Side-chain chemistry at an antibody interface with a metalloprotease

The site on this metalloprotease posed a mixed chemical problem: aromatic and aliphatic side chains lay among acidic loop residues and the basic residues of a helix and nearby strands. An antibody Fv had to cover the greasy parts without burying charges that lacked a partner.

Target sequence: MRIHVHRTGGFAGVDRRAEVDTSGRPDADDWQDLAKQAVATGRTEPPVGVPDGFSYQITVDGRTVYCSDPRLTKEQRSLITKVMKEGA

Starting Fv: VH: EVQLVQSGAEVKKPGSSVKVSCKASGGDWDWIIISWVRQAPGQGLEWMGGIVVIGAYTNYAQKFQGRVTITADESTSTAYMELSSLRSEDTAVYYCARSDPGSERGTNLLASWGQGTLVTVSS VL: NFMLTQPHSVSESPGKTVTISCTRSSGSIGSNYVYWYQQRPGSAPTTVIYRNNKRPSGVPDRFSGSIDSSSNSASLTISGLKTEDEADYYCQSLDSSTSYLVFGGGTKLTVL

Predicted starting complex, target first:
Amino acid sequence: MRIHVHRTGGFAGVDRRAEVDTSGRPDADDWQDLAKQAVATGRTEPPVGVPDGFSYQITVDGRTVYCSDPRLTKEQRSLITKVMKEGA
Amino acid sequence: EVQLVQSGAEVKKPGSSVKVSCKASGGDWDWIIISWVRQAPGQGLEWMGGIVVIGAYTNYAQKFQGRVTITADESTSTAYMELSSLRSEDTAVYYCARSDPGSERGTNLLASWGQGTLVTVSS
Amino acid sequence: NFMLTQPHSVSESPGKTVTISCTRSSGSIGSNYVYWYQQRPGSAPTTVIYRNNKRPSGVPDRFSGSIDSSSNSASLTISGLKTEDEADYYCQSLDSSTSYLVFGGGTKLTVL
């Protein structure tokens, strides 16, 4: 499973991208469960009327969803944190 | 409740560097932004730059580009601001301040402030 | 790039109302939220208004914020003025083109 996170907007305003490939990892099932939960509540279209917070595009195996601060679910926040810390 | 505690006052000579620390306690360190704001005697607030702690992404005001370096240490929950090539005009109180992207109060609100660190640059 | 311009000082008597302006030099004031801070001598700033017109817990309702698109400005209004309101006040907003935080020059409020 390939997970890509693209962060835009907010205080530090510059695009941030991170990606992880979970294939062959011992924790691959945990990644897959978290990714499924995070995308289940994501929007299918970019947000309209961007406030001063961060916006996120999450792509899992070619499926893209959108979410934004301050209304991230717990699972979305966990996935973004994990990808930003462990990804490249 | 997040608290920000800064290192103590410093006296520096022109041409040297200063590094001020800002230790955060409480809250979710990974999901904060630390800004550095200075205030010269009798003057207003001046934003110097900041760091998005997750991913260690920095942005610096043009005036300080090339002289300021902002870092974060996850193991100690501490942000640092280093200002090099000090001049007498750099005499100021230096504040760290915290923003919370997850807060409905807004990502660009400086919600909590450190106590300030006086840096005096004199011969 | 824009600047936020505040009057250098304002003064008013206890019990009266004062308004502190914050004028944006380019782009719309409504493009980004405006935040207001109070600073007493020797102390760090504290928030009195966030997101244009919201008060944090513990800030009296005599503090209010507003936006005026026609003058391209934000305003902090303090009614029922008290001597403890004597402080410096700063507006702040994001410049989206640079991602810099921009402060106004500050306003010294004197309560006579």
């Amino acid at each position: 499973m390939r997970i890509h996170v693209h962060r835009t907007g907010g205080f530090a305003g510059v695009d941030r991208r991170a990606e992880v490939d979970t294939s062959g990892r011992p924790d691959a099932d945990d990644w897959q469960d978290l990714a499924k939960q995070a995308v289940a509540t994501g929007r299918t279209e970019p947000p309209v009327g961007v406030p001063d917070g961060f916006s996120y595009q999450i792509t899992v195996d070619g499926r893209t969803v959108y979410c934004s601060d301050p209304r991230l679910t717990k699972e979305q926040r966990s996935l973004i944190t994990k990808v930003m810390k462990e990804g490249a | 409740e997040v608290q920000l505690v800064q290192s103590g006052a410093e006296v520096k000579k022109p041409g040297s560097s200063v590094k001020v620390s800002c230790k955060a306690s409480g809250g979710d360190w990974d999901w904060i932004i630390i800004s550095w704001v200075r205030q010269a005697p009798g003057q207003g607030l001046e934003w110097m730059g900041g760091i998005v702690v997750i991913g260690a992404y920095t942005n610096y005001a043009q005036k300080f580009q090339g002289r300021v370096t902002i870092t974060a240490d996850e193991s100690t929950s501490t942000a640092y601001m280093e200002l090099s090539s000090l001049r007498s005009e750099d005499t100021a109180v230096y504040y760290c301040a915290r923003s919370d992207p997850g807060s409905e109060r807004g990502t660009n609100l400086l919600a909590s402030w450190g106590q300030g660190t006086l840096v005096t640059v004199s011969s | 790039n824009f600047m936020l311009t505040q009057p250098h000082s304002v003064s008013e008597s206890p019990g009266k109302t004062v308004t502190i302006s914050c004028t944006r030099s380019s782009g719309s004031i409504g493009s980004n939220y405006v935040y207001w801070y109070q600073q007493r001598p020797g102390s760090a700033p504290t928030t009195v208004i966030y997101r244009n017109n919201k008060r944090p817990s513990g800030v009296p309702d005599r503090f209010s914020g507003s936006i005026d698109s026609s003058s391209n400005s934000a305003s902090l209004t303090i009614s029922g003025l008290k001597t403890e309101d004597e402080a410096d006040y700063y507006c702040q907003s994001l410049d989206s083109s640079t991602s810099y935080l921009v402060f106004g020059g500050g306003t010294k409020l004197t309560v006579l």

Every structure and every effect on binding described here was predicted by computation, not measured. Antibody residues carry HC (heavy chain) or LC (light chain), residues without a prefix belong to the target, and numbering is sequential along each chain. Each design was compared with the parent sequence, meaning the best one up to that point.

1. HC Trp31, in CDR-H1, was changed to Gln. The indole had lain against Tyr56, Leu72, Arg77 and Ile80, with a hydrogen bond to Thr81. The mutation was predicted to be tolerated, and the parent sequence stayed. Gln kept the Arg77 contact and the Thr81 bond, suggesting that the large ring was dispensable here.

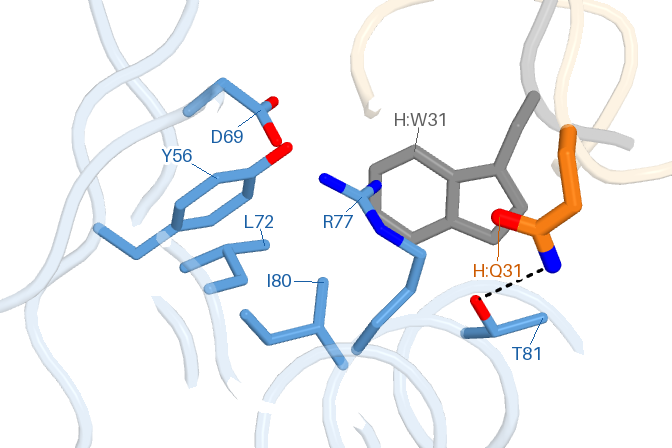
HC Trp31 to Gln near Tyr56, Leu72, Arg77 and Thr81, with the old side chain gray, the new one orange and target residues blue. Here and below, any dashes link polar atoms that lie close in one sampled model; some don't hold up in repeat predictions, and the text doesn't count them.

2. HC Gly55 to Ile (CDR-H2) came with LC Leu101 to Ile (CDR-L3). The glycine had made no steady contact, while the leucine had rested on Phe11. The pair was predicted to be damaging and was dropped. No reliable bound structure emerged, so neither mutation could be singled out.

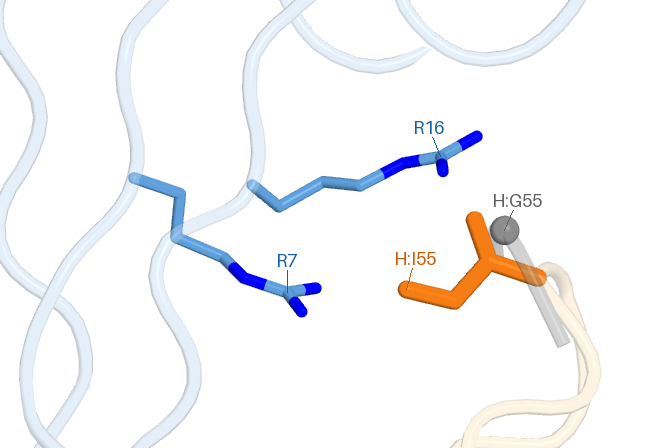
HC Gly55 to Ile, with Arg7 and Arg16.

3. HC Ser35 to Leu enlarged a CDR-H1 residue that had only grazed Phe11. It was predicted to be tolerated and was not kept. Leu packed against the ring, but this extra hydrophobic contact brought no net gain.

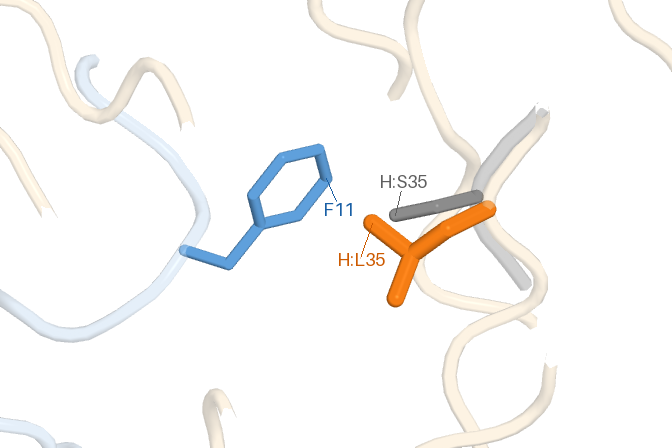
HC Ser35 to Leu beside Phe11.

4. HC Gly106 to Tyr (CDR-H3) and LC Tyr35 to Asn (CDR-L1) altered two residues at the fringe of Asp52. Together they were predicted to be damaging and were discarded. The complex could not be modelled with confidence, leaving the cause open.

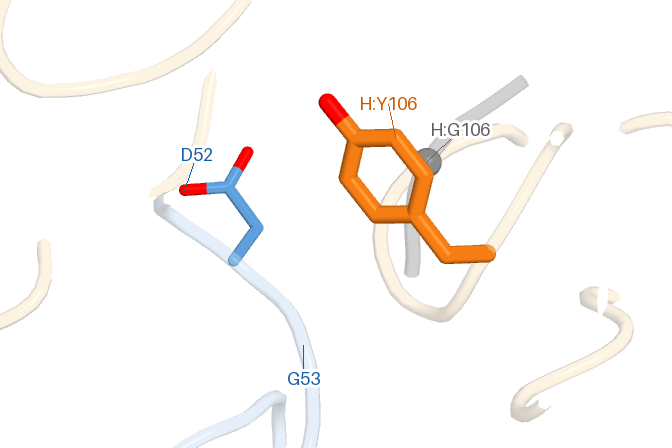
HC Gly106 to Tyr, with Asp52 and Gly53.

5. HC Ile54 to Leu moved the branch point of a CDR-H2 side chain that had sat on the helix at Thr81 and Met84. This was predicted to be advantageous and entered the parent sequence. Leu kept both contacts, and its backbone hydrogen-bonded to Arg7. HC Tyr57 also reached Arg7, and the HC Thr107 backbone bonded to Asp52. Removing the branch next to the main chain may have let the loop settle toward the arginine.

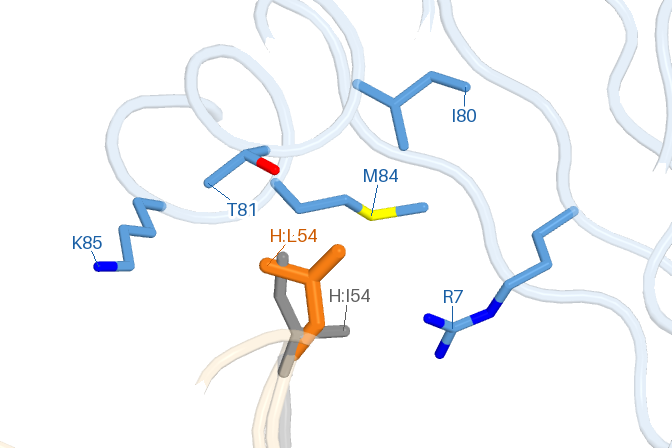
HC Ile54 to Leu among Arg7, Thr81, Met84 and Lys85.

6. HC Gly50, in CDR-H2 and barely within reach of Phe11, was changed to Pro. The mutation was predicted to be tolerated but was not carried forward. Pro covered Phe11 and Ala12, and three CDR-H3 residues gained contact with Phe11. Two hydrogen bonds to Asp52 disappeared, perhaps cancelling the benefit.

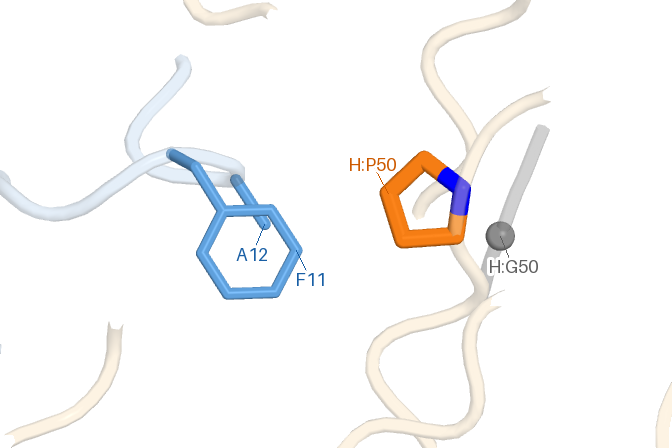
HC Gly50 to Pro beside Phe11 and Ala12.

7. HC Tyr57 to Phe (CDR-H2) accompanied LC Tyr33 to Arg (CDR-L1). The first tyrosine had leaned on Arg7 and Arg16, the second on Asp52. The combination was predicted to be tolerated, leaving the parent sequence unchanged. Phe held both arginines without a hydroxyl, while the new Arg scarcely met Asp52 despite their opposite charges.

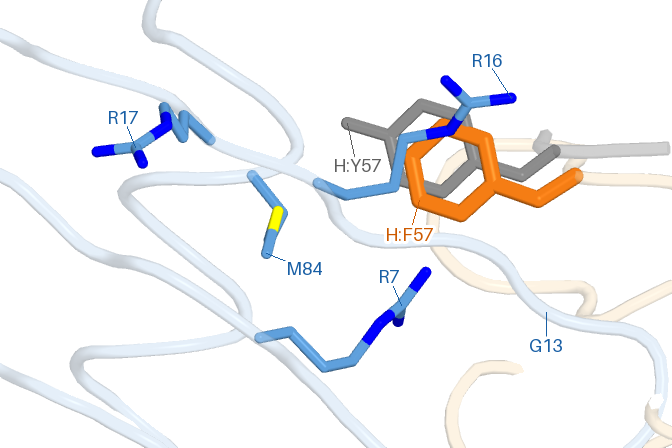
HC Tyr57 to Phe, with Arg7 and Arg16.

8. HC Gly102 to Asp added a carboxylate where CDR-H3 had just brushed Asp69 and Pro70. It was predicted to be advantageous and was adopted. Asp formed a salt bridge with Arg77, hydrogen-bonded to the backbone of Arg71 and Leu72, and packed against Pro70 and Leu72, while its own backbone bonded to Asp69. These partners probably outweighed repulsion from the nearby Asp69 charge.

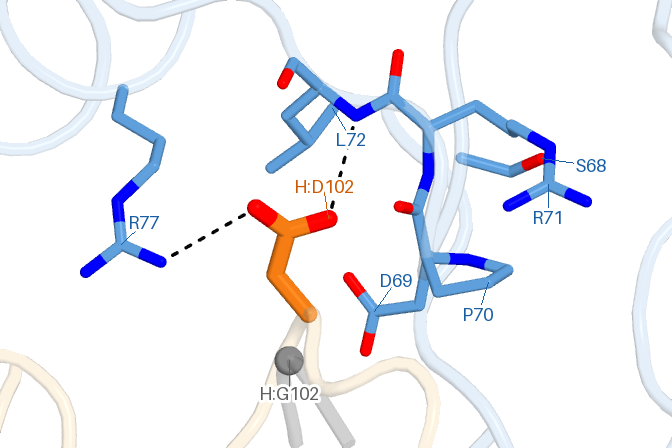
HC Gly102 to Asp among Asp69, Pro70, Arg71, Leu72 and Arg77.

9. HC Leu54 to Ile was paired with LC Gly30 to Thr (CDR-L1). The leucine had touched Thr81, Met84 and Lys85 and bonded to Arg7; the glycine had no steady partner. The design was predicted to be damaging and was set aside. Ile lost Arg7 and Lys85, and Thr gained no contact. Given design 5, the heavy-chain mutation was the likelier cause.

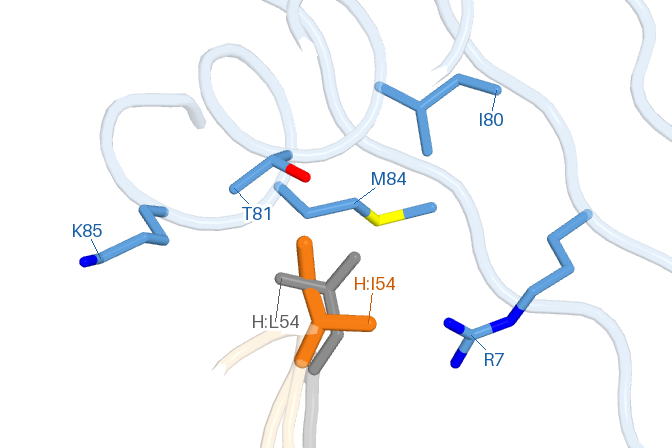
HC Leu54 to Ile, with Arg7, Thr81, Met84 and Lys85.

10. HC Val52 to Gln, at a CDR-H2 position against Phe11 and Phe54, was combined with HC Leu54 to Ile, beside Arg7 and the helix. These were predicted to be severely damaging and were rejected. Gln bonded to Arg7 and kept Phe54 but left Phe11, and Ile again lost Arg7 and Lys85. Salt bridges from HC Asp102 to Arg77 and HC Glu104 to Arg71 also vanished. A polar amide may have suited the aromatic patch poorly, although it was never tested alone.

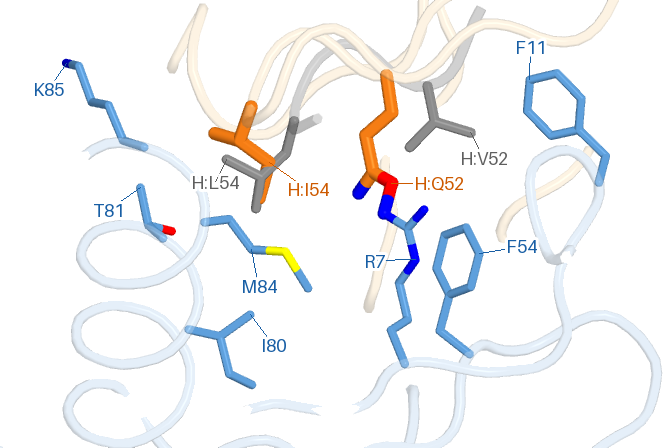
HC Val52 to Gln and HC Leu54 to Ile, with Arg7, Phe11, Phe54 and Met84.

11. In CDR-L1, LC Ser31 to Gly came with LC Tyr33 to Phe. The serine had skimmed Pro51, and the tyrosine had lain on Asp52. The pair was predicted to be tolerated and was not retained. Gly lightly touched Pro51 and Asp52, while Phe packed against Val50 and Pro51 and bonded to Asp52 through its backbone, apparently an even trade.

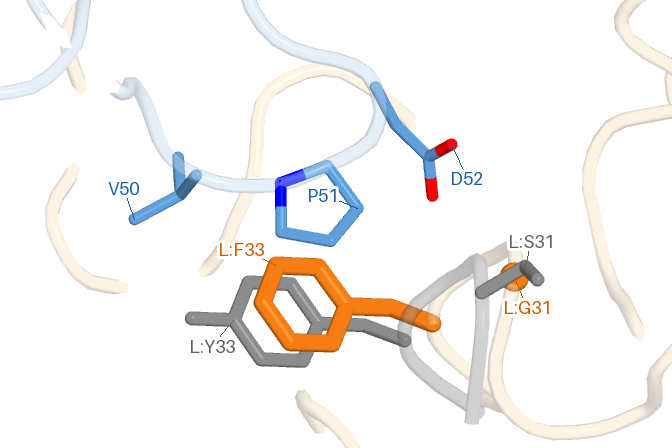
LC Ser31 to Gly and LC Tyr33 to Phe, with Val50, Pro51 and Asp52.

12. HC Asn108 to Ser shortened a CDR-H3 residue that had hydrogen-bonded to both the side chain and backbone of Asp52. This was predicted to be tolerated, and the parent sequence kept Asn. Ser still bonded to Asp52 and also touched Phe11, so a smaller polar group seemed able to do the same job.

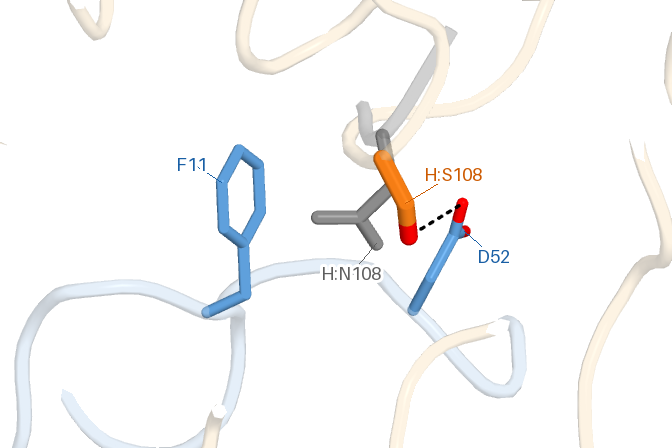
HC Asn108 to Ser, with Phe11 and Asp52.

13. HC Ser103, a CDR-H3 residue in marginal contact with Pro70, was changed to Leu. The mutation was predicted to be strongly damaging and was dropped. Leu itself hardly touched Pro70, but neighbouring HC Asp102 lost its Pro70 packing and its backbone bond to Asp69. The bulkier residue may have shifted the loop.

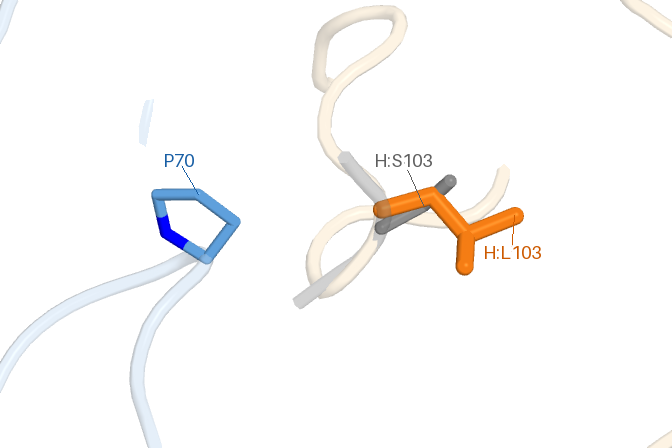
HC Ser103 to Leu near Pro70.

14. HC Asn108 to Lys put a positive charge in place of the amide that had bonded to Asp52. It was predicted to be highly damaging and was discarded. Lys made no steady target contact, and HC Asp102 lost its bonds to Asp69 and Arg71. Since Ser had been accommodated, the long charged chain probably did not fit.

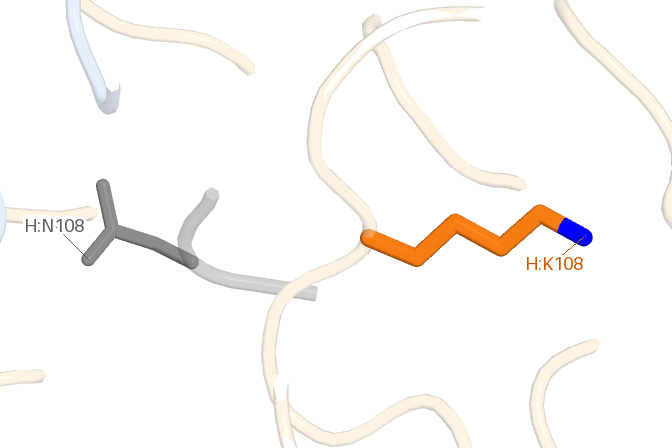
HC Asn108 to Lys, with the old binder laid onto the new pose.

15. LC Tyr35 to Leu removed a CDR-L1 ring at the edge of Asp52. The change was predicted to be damaging, so Tyr stayed. Leu had no lasting contact, HC Val52 left Phe11, and HC Thr107 traded its Asp69 bond for bonds to the backbone of Phe11 and Asp52. The tyrosine may have helped position CDR-H3.

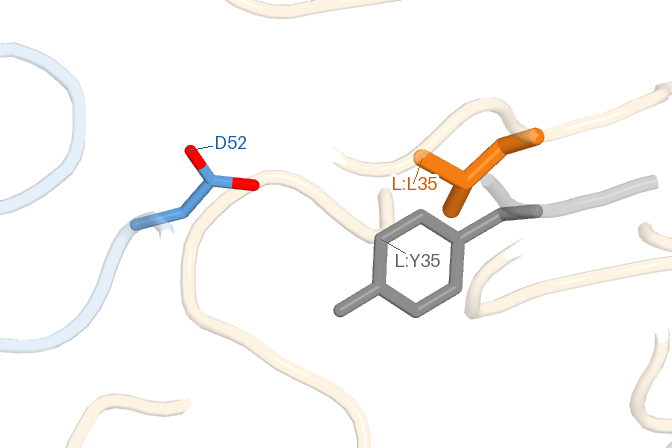
LC Tyr35 to Leu, with Asp52.

16. LC Ser96 to Gly removed a CDR-L3 side chain that had grazed Pro51. It was predicted to be tolerated and was not taken up. Gly made no steady contact and the other contacts held, consistent with a peripheral position.

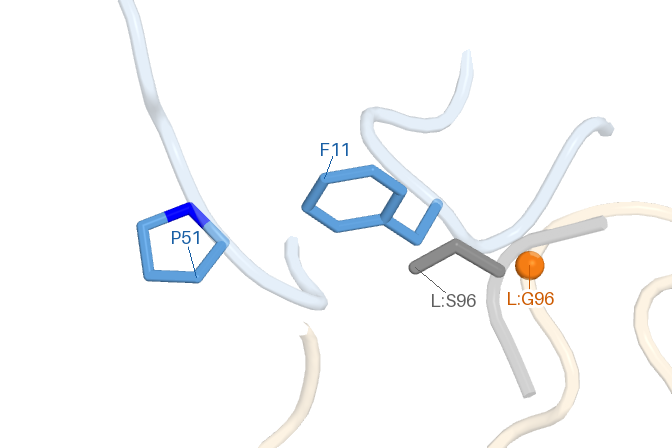
LC Ser96 to Gly, with Phe11 and Pro51.

17. HC Tyr57 to Thr (CDR-H2) came with HC Pro101 to Ile (CDR-H3). In this parent sequence, the tyrosine had rested on Ala12 and Val14, and the proline on Phe54. The pair was predicted to be advantageous and was kept. Thr hydrogen-bonded to Arg7, Ile stayed on Phe54, and HC Asn59 picked up Ala12, though HC Asp102 lost its backbone bond to Asp69. The new bond, a better aliphatic fit, or both could have been responsible.

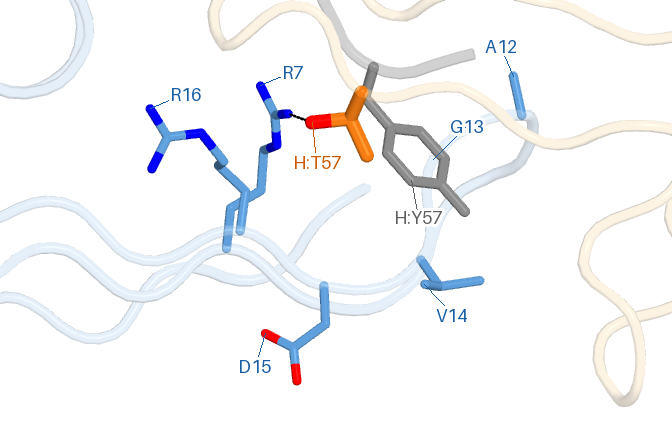
HC Tyr57 to Thr, with Arg7, Ala12 and Val14.

Design 17 was the best overall and was predicted to be far better than the start. It carried HC Ile54 to Leu, HC Tyr57 to Thr, HC Pro101 to Ile and HC Gly102 to Asp, and its interface was modelled with confidence.

Final Fv: VH: EVQLVQSGAEVKKPGSSVKVSCKASGGDWDWIIISWVRQAPGQGLEWMGGIVVLGATTNYAQKFQGRVTITADESTSTAYMELSSLRSEDTAVYYCARSDIDSERGTNLLASWGQGTLVTVSS VL: NFMLTQPHSVSESPGKTVTISCTRSSGSIGSNYVYWYQQRPGSAPTTVIYRNNKRPSGVPDRFSGSIDSSSNSASLTISGLKTEDEADYYCQSLDSSTSYLVFGGGTKLTVL

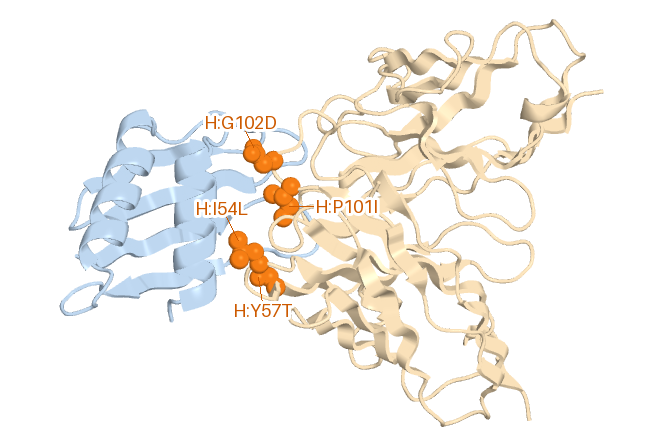
The final complex, with the target pale blue, the binder pale orange and side chains that differ from the start as orange spheres.

The predictions favored a hydrophobic centre surrounded by well-placed polar groups. HC Ile33, HC Trp47, LC Leu94 and LC Leu101 covered Phe11, while HC Ile33, HC Val52 and HC Ile101 covered Phe54. Extra packing on Phe11 brought no gain. The clearest preferences were HC Leu54 against the helix, with its backbone available to Arg7, and HC Asp102 facing Arg77 and the backbone of Arg71 and Leu72. Small, polar HC Thr57 and aliphatic HC Ile101 were favored as a pair. Near Asp52, the predictions favored a compact hydrogen-bonding residue at HC 108 (Asn or Ser) and keeping LC Tyr35.

They disfavored Lys at HC 108, Leu at HC 103 or LC 35, and Ile at HC 54, especially alongside Gln at HC 52. The three largest predicted losses all disturbed the contacts of HC Asp102 without mutating it, so that network appeared to be the one most worth protecting.